# Mutating a helical minibinder against a response regulator domain

The target is a response regulatory domain-containing protein from Rhodospirillales, and the sequence used here may be just one domain of it. The site spans a helical face, running from M12 to R23, and the neighbouring loops.

Target sequence: MATLLLIEDDLMVRATLRQILERAGHVVIEADHGGEGLSKLEQQHIDLMITDIIMPEKEGIETIIEARRRHPQLPIMAISGGGRTRNMDFLEVARQAGADSTMAKPLRAQQLVDEIDQLLRA

Starting binder, 90 residues: DEERADRAYRRKFARLRYRFLRIQDRYENGGDLEDLLFDLIDFKDYFMRFKKRFKRKYLHNPALRKSFRSFLRRLFSEFRRFYKKILRRR

Predicted complex (target, then binder):
């Protein structure tokens, strides 16, 4: 069991991810944009941060940069939505920004849970 | 050629509806609920892009736009109800 920060502005995506992660035995702290996410990261203990980087923005990438700068050891997972070519470009940028793992849509529940468990064990 | 363009769009609407029906079919055949939720999220994205392109394309034809908006509204309502049904299952 871990405390996960989930940064996602789409209510449907956020609700779906929350349900999957909670059923896997984790506690989920939600944020709907990068600023809220960084604030919650400072206010409480977070074991791993998950952020969607394609909320029409550099904001997702900037959130990763700032989170990594403030928390050098925090596991960070970036999730990319949209077309497969655009996803690959953003995934590489997210890695360079400090993400420890990246996942492109379409997502699969078991793959998501397994990757989070791997990151938590590192 | 308005009729040819109209037939092409009717086929696109049929494919849009079929994409949703395939997800419902996988549900009826015991598909994994969490993966189905992800597929519904993908469908929502596709639906919104489809809706945007259609509105832009038929801006000059109010009658066709009205008819197709009704179809899209009904389909999205079915989608939202189905998503909520699956989300609540444990």
């Amino acid at each position: 069991m871990a405390t996960l920060l989930l940064i996602e502005d789409d209510l449907m995506v956020r609700a779906t991810l929350r349900q999957i992660l909670e059923r896997a035995g984790h506690v989920v702290i939600e944020a709907d944009h990068g600023g809220e996410g960084l604030s919650k990261l400072e206010q409480q203990h977070i074991d791993l941060m998950i952020t969607d980087i394609i909320m029409p923005e550099k904001e997702g990438i900037e959130t990763i940069i700032e989170a990594r700068r403030r928390h050098p050891q925090l596991p960070i997972m970036a999730i990319s939505g949209g077309g497969r070519t655009r996803n690959m470009d953003f995934l590489e940028v997210a890695r360079q920004a400090g993400a420890d793992s990246t996942m492109a849509k379409p997502l699969r529940a078991q793959q998501l849970v397994d990757e989070i468990d791997q990151l938590l064990r590192a | 050629d308005e009729e040819r363009a109209d037939r092409a769009y009717r086929r696109k609407f049929a494919r849009l509806r079929y994409r949703f029906l395939r997800i419902q079919d996988r549900y009826e055949n015991g598909g994994d609920l969490e993966d189905l939720l992800f597929d519904l999220i993908d469908f929502k994205d596709y639906f919104m892009r489809f809706k945007k392109r259609f509105k832009r394309k038929y801006l000059h034809n109010p009658a066709l736009r009205k008819s197709f908006r009704s179809f899209l509204r009904r389909l999205f309502s079915e989608f939202r109800r189905f998503y909520k049904k699956i989300l609540r299952r444990r």

The binder meets the target mainly through its second and third helices. Each trial mutates the working design, meaning the best one so far, and is compared with it. None of these binders has been made or assayed, so all structures and binding effects are computed predictions.

## Trial 1: R90H

R90, the binder's last residue, only grazes target R23. With histidine there, the modelled interface is about as good as before, and the starting sequence remains the working design.

H90 lies against target Q19, I20 and R23, with a hydrogen bond to Q19 and a backbone hydrogen bond to R23. Meanwhile, binder E34 loses its salt bridge to R23, and binder D35 its hydrogen bond to the backbone of target A109. The gains and losses may simply cancel.

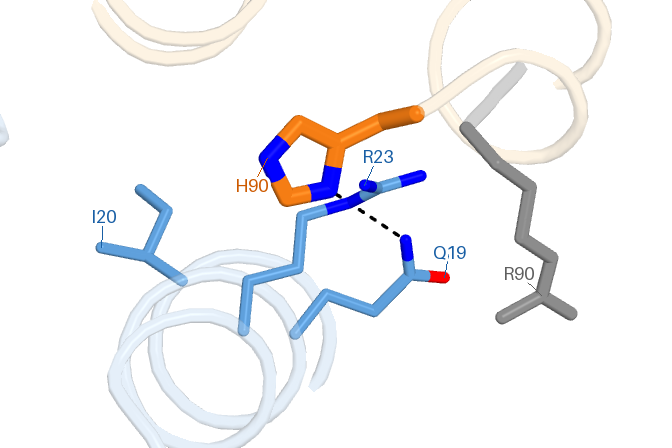
R90H beside target Q19, I20 and R23, with the old side chain in gray, the new one in orange and target residues in blue. Only one of the repeated predictions is pictured each time, with dashes for its possible hydrogen bonds; the description keeps to bonds found in a majority of the models.

## Trial 2: D35L, D39Q and R90Q

Binder D35 rests against target R108 and hydrogen-bonds to the A109 backbone, D39 forms a salt bridge with R108, and R90 brushes R23. Replacing all three underperforms badly in silico, and the variant is dropped.

It has no reliable placement on the target. Removing both carboxylates near R108 is a plausible cause, though the mutations cannot be judged separately.

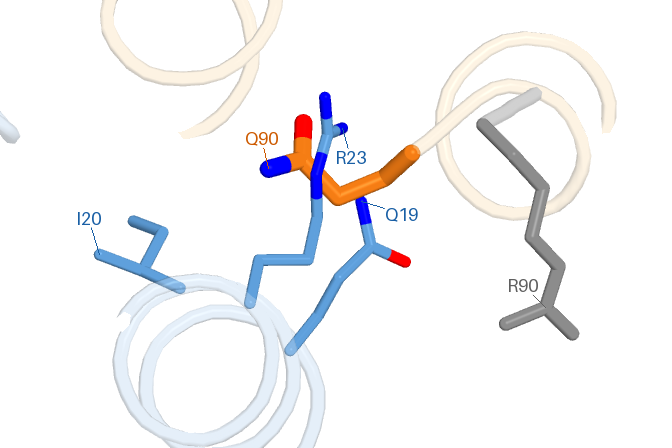
R90Q near target Q19, I20 and R23, with the variant superimposed on the earlier design's pose.

## Trial 3: L37F

L37, on the binder's second helix, sits against target T16. Phenylalanine here is expected to reduce affinity sharply, so leucine stays.

No dependable binding pose emerges. The ring is as hydrophobic as leucine but larger and more rigid, and it may not fit the space beside the target helix.

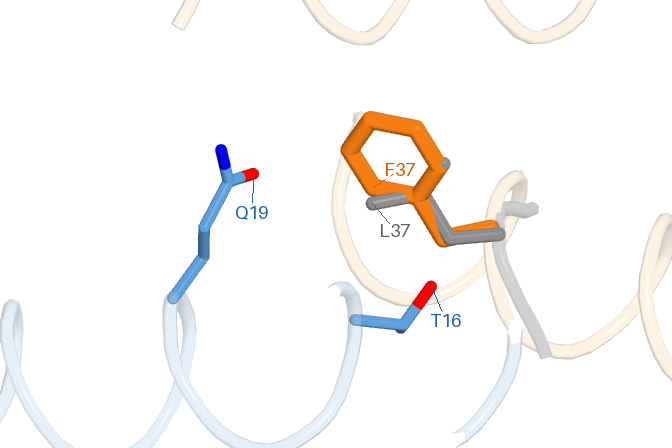
L37F with target T16 and Q19.

## Trial 4: R90Y

This trial exchanges binder R90, with its faint contact to target R23, for tyrosine. The modelled interface improves, and R90Y enters the working design.

Y90 lies across target Q19, I20 and R23 and makes a backbone hydrogen bond to R23. Binder E34 gives up its I20 contact and R23 salt bridge, and D35 its hydrogen bond to target A109. Histidine made a similar trade without net benefit, so perhaps the larger ring covers I20 and the aliphatic parts of its neighbours better.

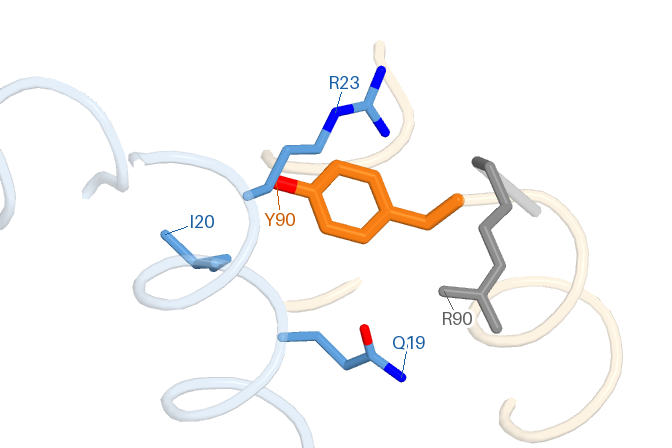
R90Y with target Q19, I20 and R23.

## Trial 5: L37S, F38V and Y90R

Binder L37 touches target T16, F38 nestles among L17, I20, L107, R108 and A109, and Y90 covers Q19, I20 and R23. When all three change, the modelled interface deteriorates severely, and the working design stands.

The complex cannot be modelled with confidence. The variant shrinks two hydrophobic side chains and undoes the previous gain, so any or all of these changes could contribute.

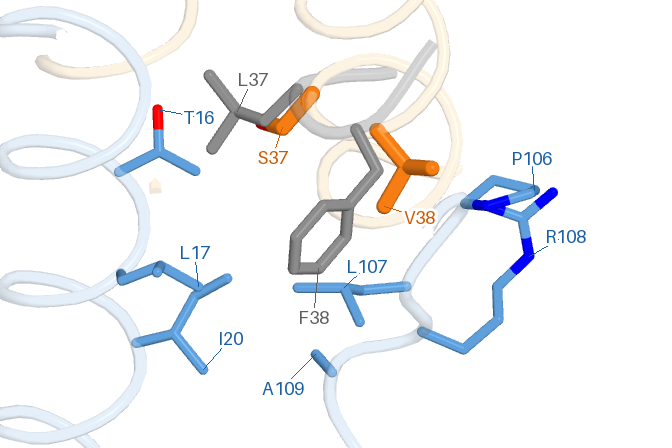
F38V and L37S near target T16, L17, I20 and P106 to A109, with the variant overlaid on the earlier design's pose.

## Trial 6: D35L, L40I and L87G

In the working design, D35 and L40 just reach target R108 and M12, respectively, while L87 leans on Q19. The triple mutation is expected to reduce affinity greatly and is not kept.

The binder finds no convincing position. Glycine removes a contacting side chain and tends to destabilize helices, but it shares suspicion with the other two mutations.

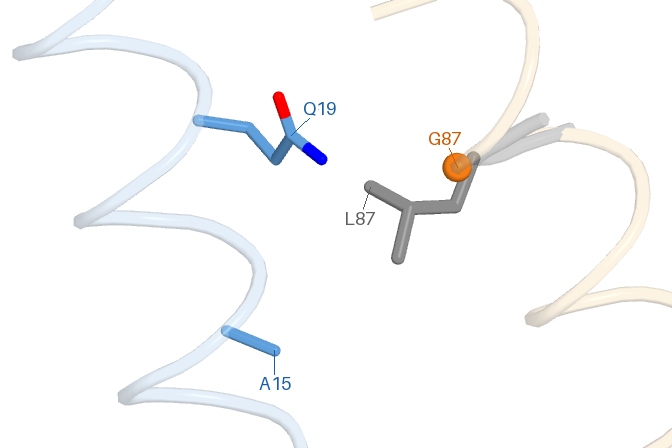
L87G near target A15 and Q19, with the variant placed on the earlier design's pose.

## Trial 7: L37I

Here binder L37, against target T16, becomes its isomer isoleucine. The variant underperforms in silico, and leucine is retained.

I37 still meets T16, but the pose shifts. Binder E34 gains a hydrogen bond to the target A109 backbone, while F38 loses contact with target L17, and Y90 no longer lies snugly against Q19 and R23. Branching closer to the backbone probably changes how the helices seat, suggesting that shape matters here as well as hydrophobicity.

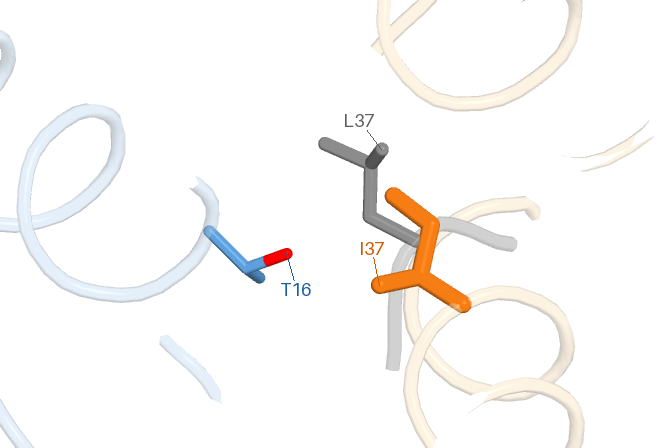
L37I with target T16.

## Trial 8: I41L

Binder I41 touches target M12, V13 and T16. Leucine leaves the predicted affinity essentially unchanged, so the working design keeps I41.

L41 reaches the same residues. This position apparently accepts either arrangement of an aliphatic side chain of that size.

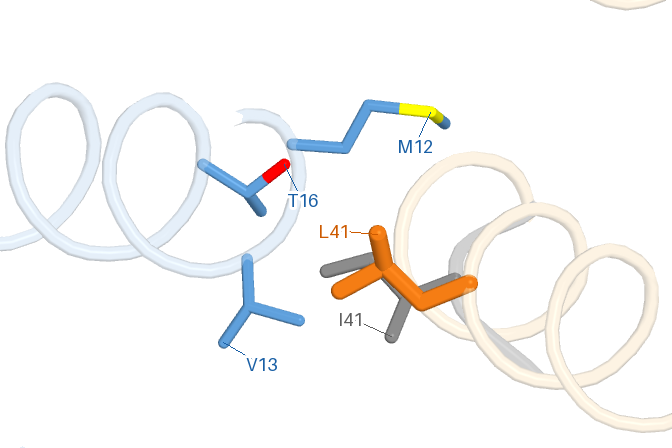
I41L with target M12, V13 and T16.

## Trial 9: Y83W

Y83, on the binder's third helix, lies against target M12 and hydrogen-bonds to both its backbone and T16. Tryptophan outperforms it in silico and is carried forward.

W83 loses the bond to the M12 backbone but still touches M12, hydrogen-bonds to T16 and now reaches V13. The pose shifts too. Binder D45 gains a salt bridge to target K105, K84 meets M12 and L87 meets T16, while binder I41, K44 and F79 withdraw from M12. An indole offers a broad nonpolar face and a hydrogen-bond donor, which probably suits this mixed patch, although the repositioning may supply part of the gain.

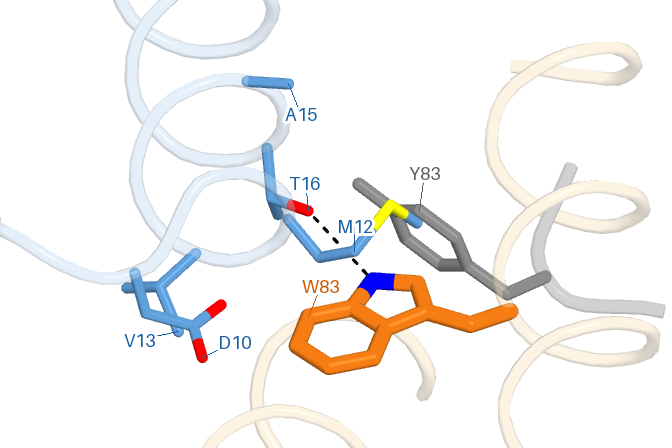
Y83W with target D10, M12, V13, A15 and T16.

## Trial 10: E34H

Binder E34 now rests against target A109. With histidine in its place, the modelled interface deteriorates markedly, and the mutation is discarded.

H34 keeps the A109 contact, and binder L37 even gains one with target I20, so the contacts do not explain the loss. Negative charge may be useful near target R23 and R108 even without a direct salt bridge.

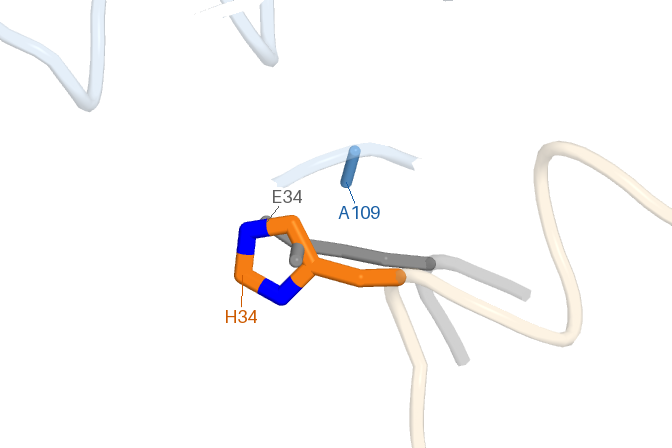
E34H with target A109.

## Trial 11: E34V

The same glutamate beside target A109 is changed to valine. This is expected to reduce affinity, and E34 stays.

V34 only skims target I20 and A109. It removes the charge and seems too short to offer much burial in return.

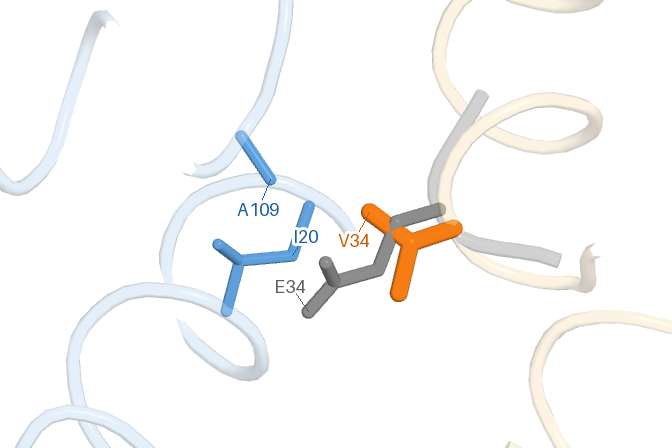
E34V with target I20 and A109.

## Trial 12: L37E

Glutamate replaces binder L37 against target T16. The variant underperforms by a wide margin in silico and is set aside.

Its pose is too uncertain to interpret. Burying a carboxylate between helices would be costly, which fits a preference for leucine's nonpolar character as well as its shape.

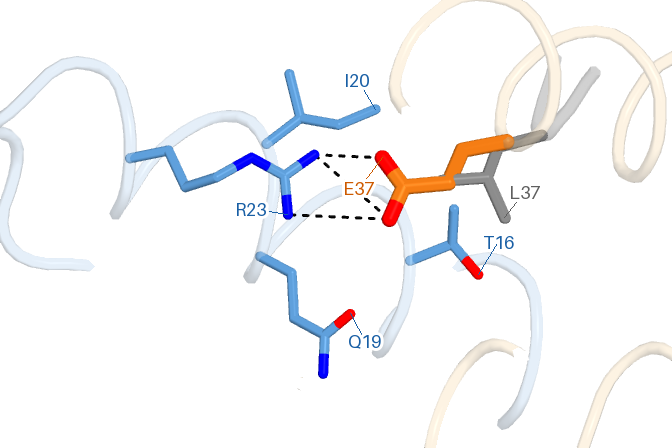
L37E with target T16, Q19, I20 and R23.

## Trial 13: D35M, I41T and D45S

Binder D35 grazes target R108, I41 now contacts V13, T16 and L17, and D45 pairs with K105. Together these mutations are expected to reduce affinity substantially, and none is adopted.

M35 remains marginal at R108, T41 keeps V13 and T16 but loses L17, and S45 has no persistent partner. Reduced hydrophobic contact and the missing salt bridge could both contribute.

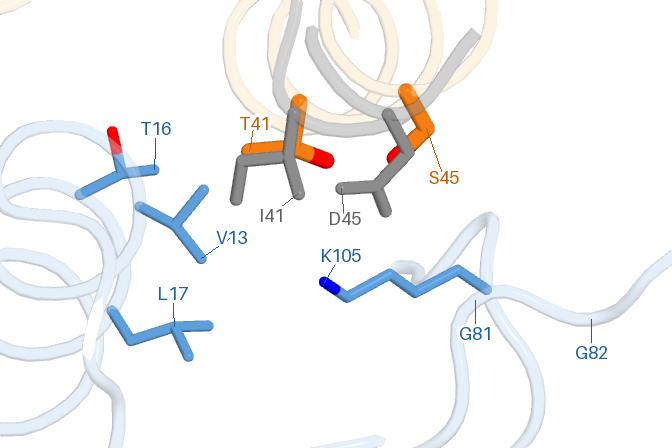
I41T and D45S with target V13, T16, L17, G81, G82 and K105.

## Trial 14: L37A

Binder L37, in contact with target T16, is trimmed to alanine. The modelled interface deteriorates steeply, leaving the working design as it is.

A37 scarcely reaches T16, and a new contact between binder L87 and target M12 does not compensate. Alanine favors helices, so lost packing is the likelier cause. Larger, smaller, charged and differently branched side chains have all fallen short of leucine.

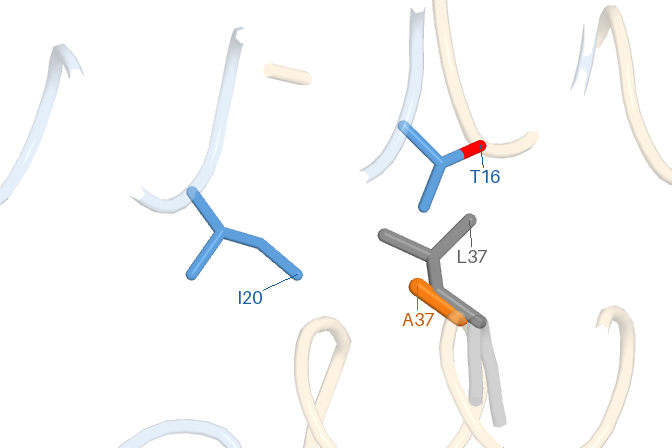
L37A with target T16 and I20.

## Trial 15: D45N

Binder D45, which forms a salt bridge with target K105, becomes asparagine. The amide underperforms in silico, so aspartate remains.

N45 makes only glancing contact with target G82 and K105. Because the two side chains are nearly the same size, the result points to the charge as the useful feature.

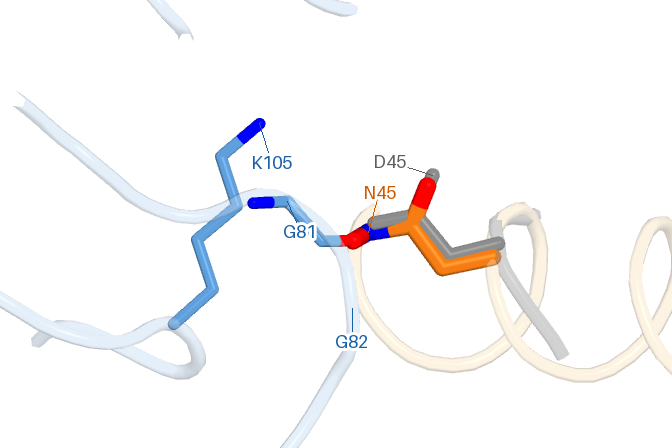
D45N with target G81, G82 and K105.

## Trial 16: E34T

Threonine takes the place of binder E34 next to target A109. The modelled interface deteriorates, and glutamate is kept.

T34 sits against both target I20 and A109, so the extra contact is no guide to the outcome. All three replacements at this position remove a negative charge, which could be their shared weakness.

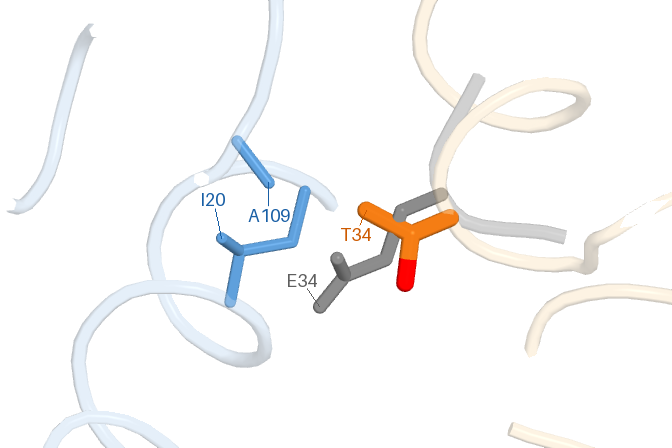
E34T with target I20 and A109.

## Trial 17: L87I

Binder L87 lies along target A15, T16 and Q19. Isoleucine is expected to reduce affinity considerably and is not carried forward.

I87 makes only light contact with target M12, T16 and Q19. Leucine's branch lies farther from the backbone, which probably lets it settle more closely against the target helix.

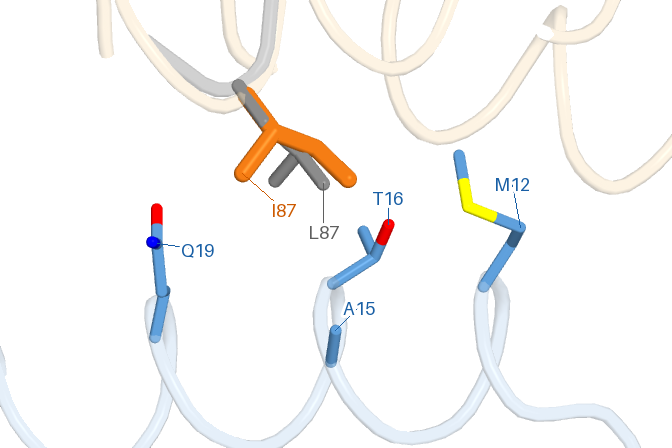
L87I with target M12, A15, T16 and Q19.

## Trial 18: F38L, K44F and K52Y

Binder F38 sits among target L17, I20, L107, R108 and A109. K44 rests against target D10 and forms a salt bridge with it, while K52 has no consistent contact. The combination outperforms the working design in silico and replaces it.

L38 keeps the phenylalanine's partners except L17. F44 gives up the salt bridge but lies against D10 and V13, and Y52 still has no regular partner. Binder D35 regains firm contact with target R108 and its hydrogen bond to the A109 backbone, while binder R26 comes close to the like-charged R108. Better coverage of V13 or closer seating against the R108 loop could explain the gain, but no mutation can be credited alone.

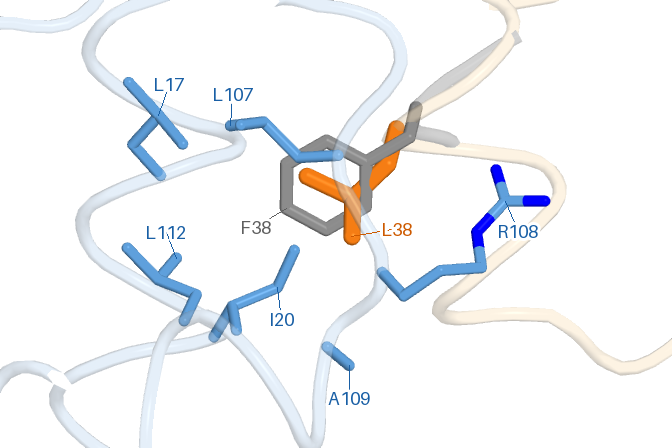
F38L with target L17, I20, L107, R108, A109 and L112.

## The resulting design

The best design overall is that of trial 18, carrying F38L, K44F, K52Y, Y83W and R90Y. It far outperforms the starting binder in silico, and its interface is predicted with confidence.

Final sequence: DEERADRAYRRKFARLRYRFLRIQDRYENGGDLEDLLLDLIDFFDYFMRFKYRFKRKYLHNPALRKSFRSFLRRLFSEFRRFWKKILRRY

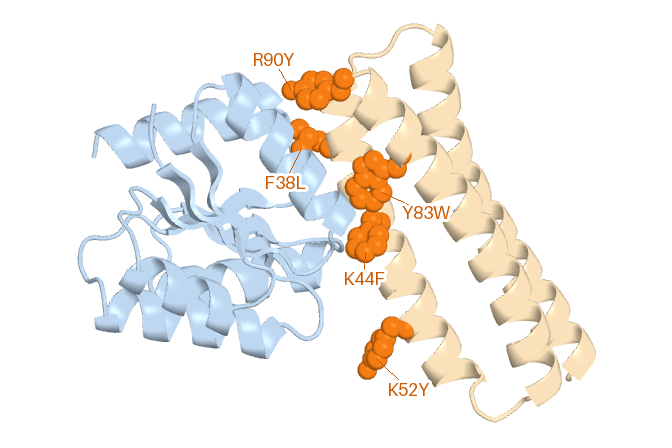
The whole final complex, with the target in pale blue, the binder in pale orange and side chains that differ from the start as orange spheres.

## What this target wants from a binder

The predictions favor closely fitted hydrophobic side chains along the target helix from M12 to R23. Binder positions 37 and 87, beside target T16, prefer leucine even over isoleucine, whereas position 41 accepts either. Position 38 holds leucine or phenylalanine against target I20 and L107 to A109. Large aromatics are favored at either end of the target helix, with tryptophan at binder position 83 against M12, V13 and T16, and tyrosine at 90 across Q19, I20 and R23. Phenylalanine at 44 fits beside target D10 and V13, though its own contribution is untested.

Around this core, the models favor keeping the binder's acidic residues. E34 does better than every replacement tried, and D45 does better than asparagine, although its salt bridge to target K105 is not evident in the final model. Binder D35 and D39 both pair with target R108 in that model, but were only ever mutated in combinations. The changes to avoid, on these predictions, are neutralizing those acids, reshaping the leucines at 37 and 87, and putting a small, aromatic or charged side chain at 37.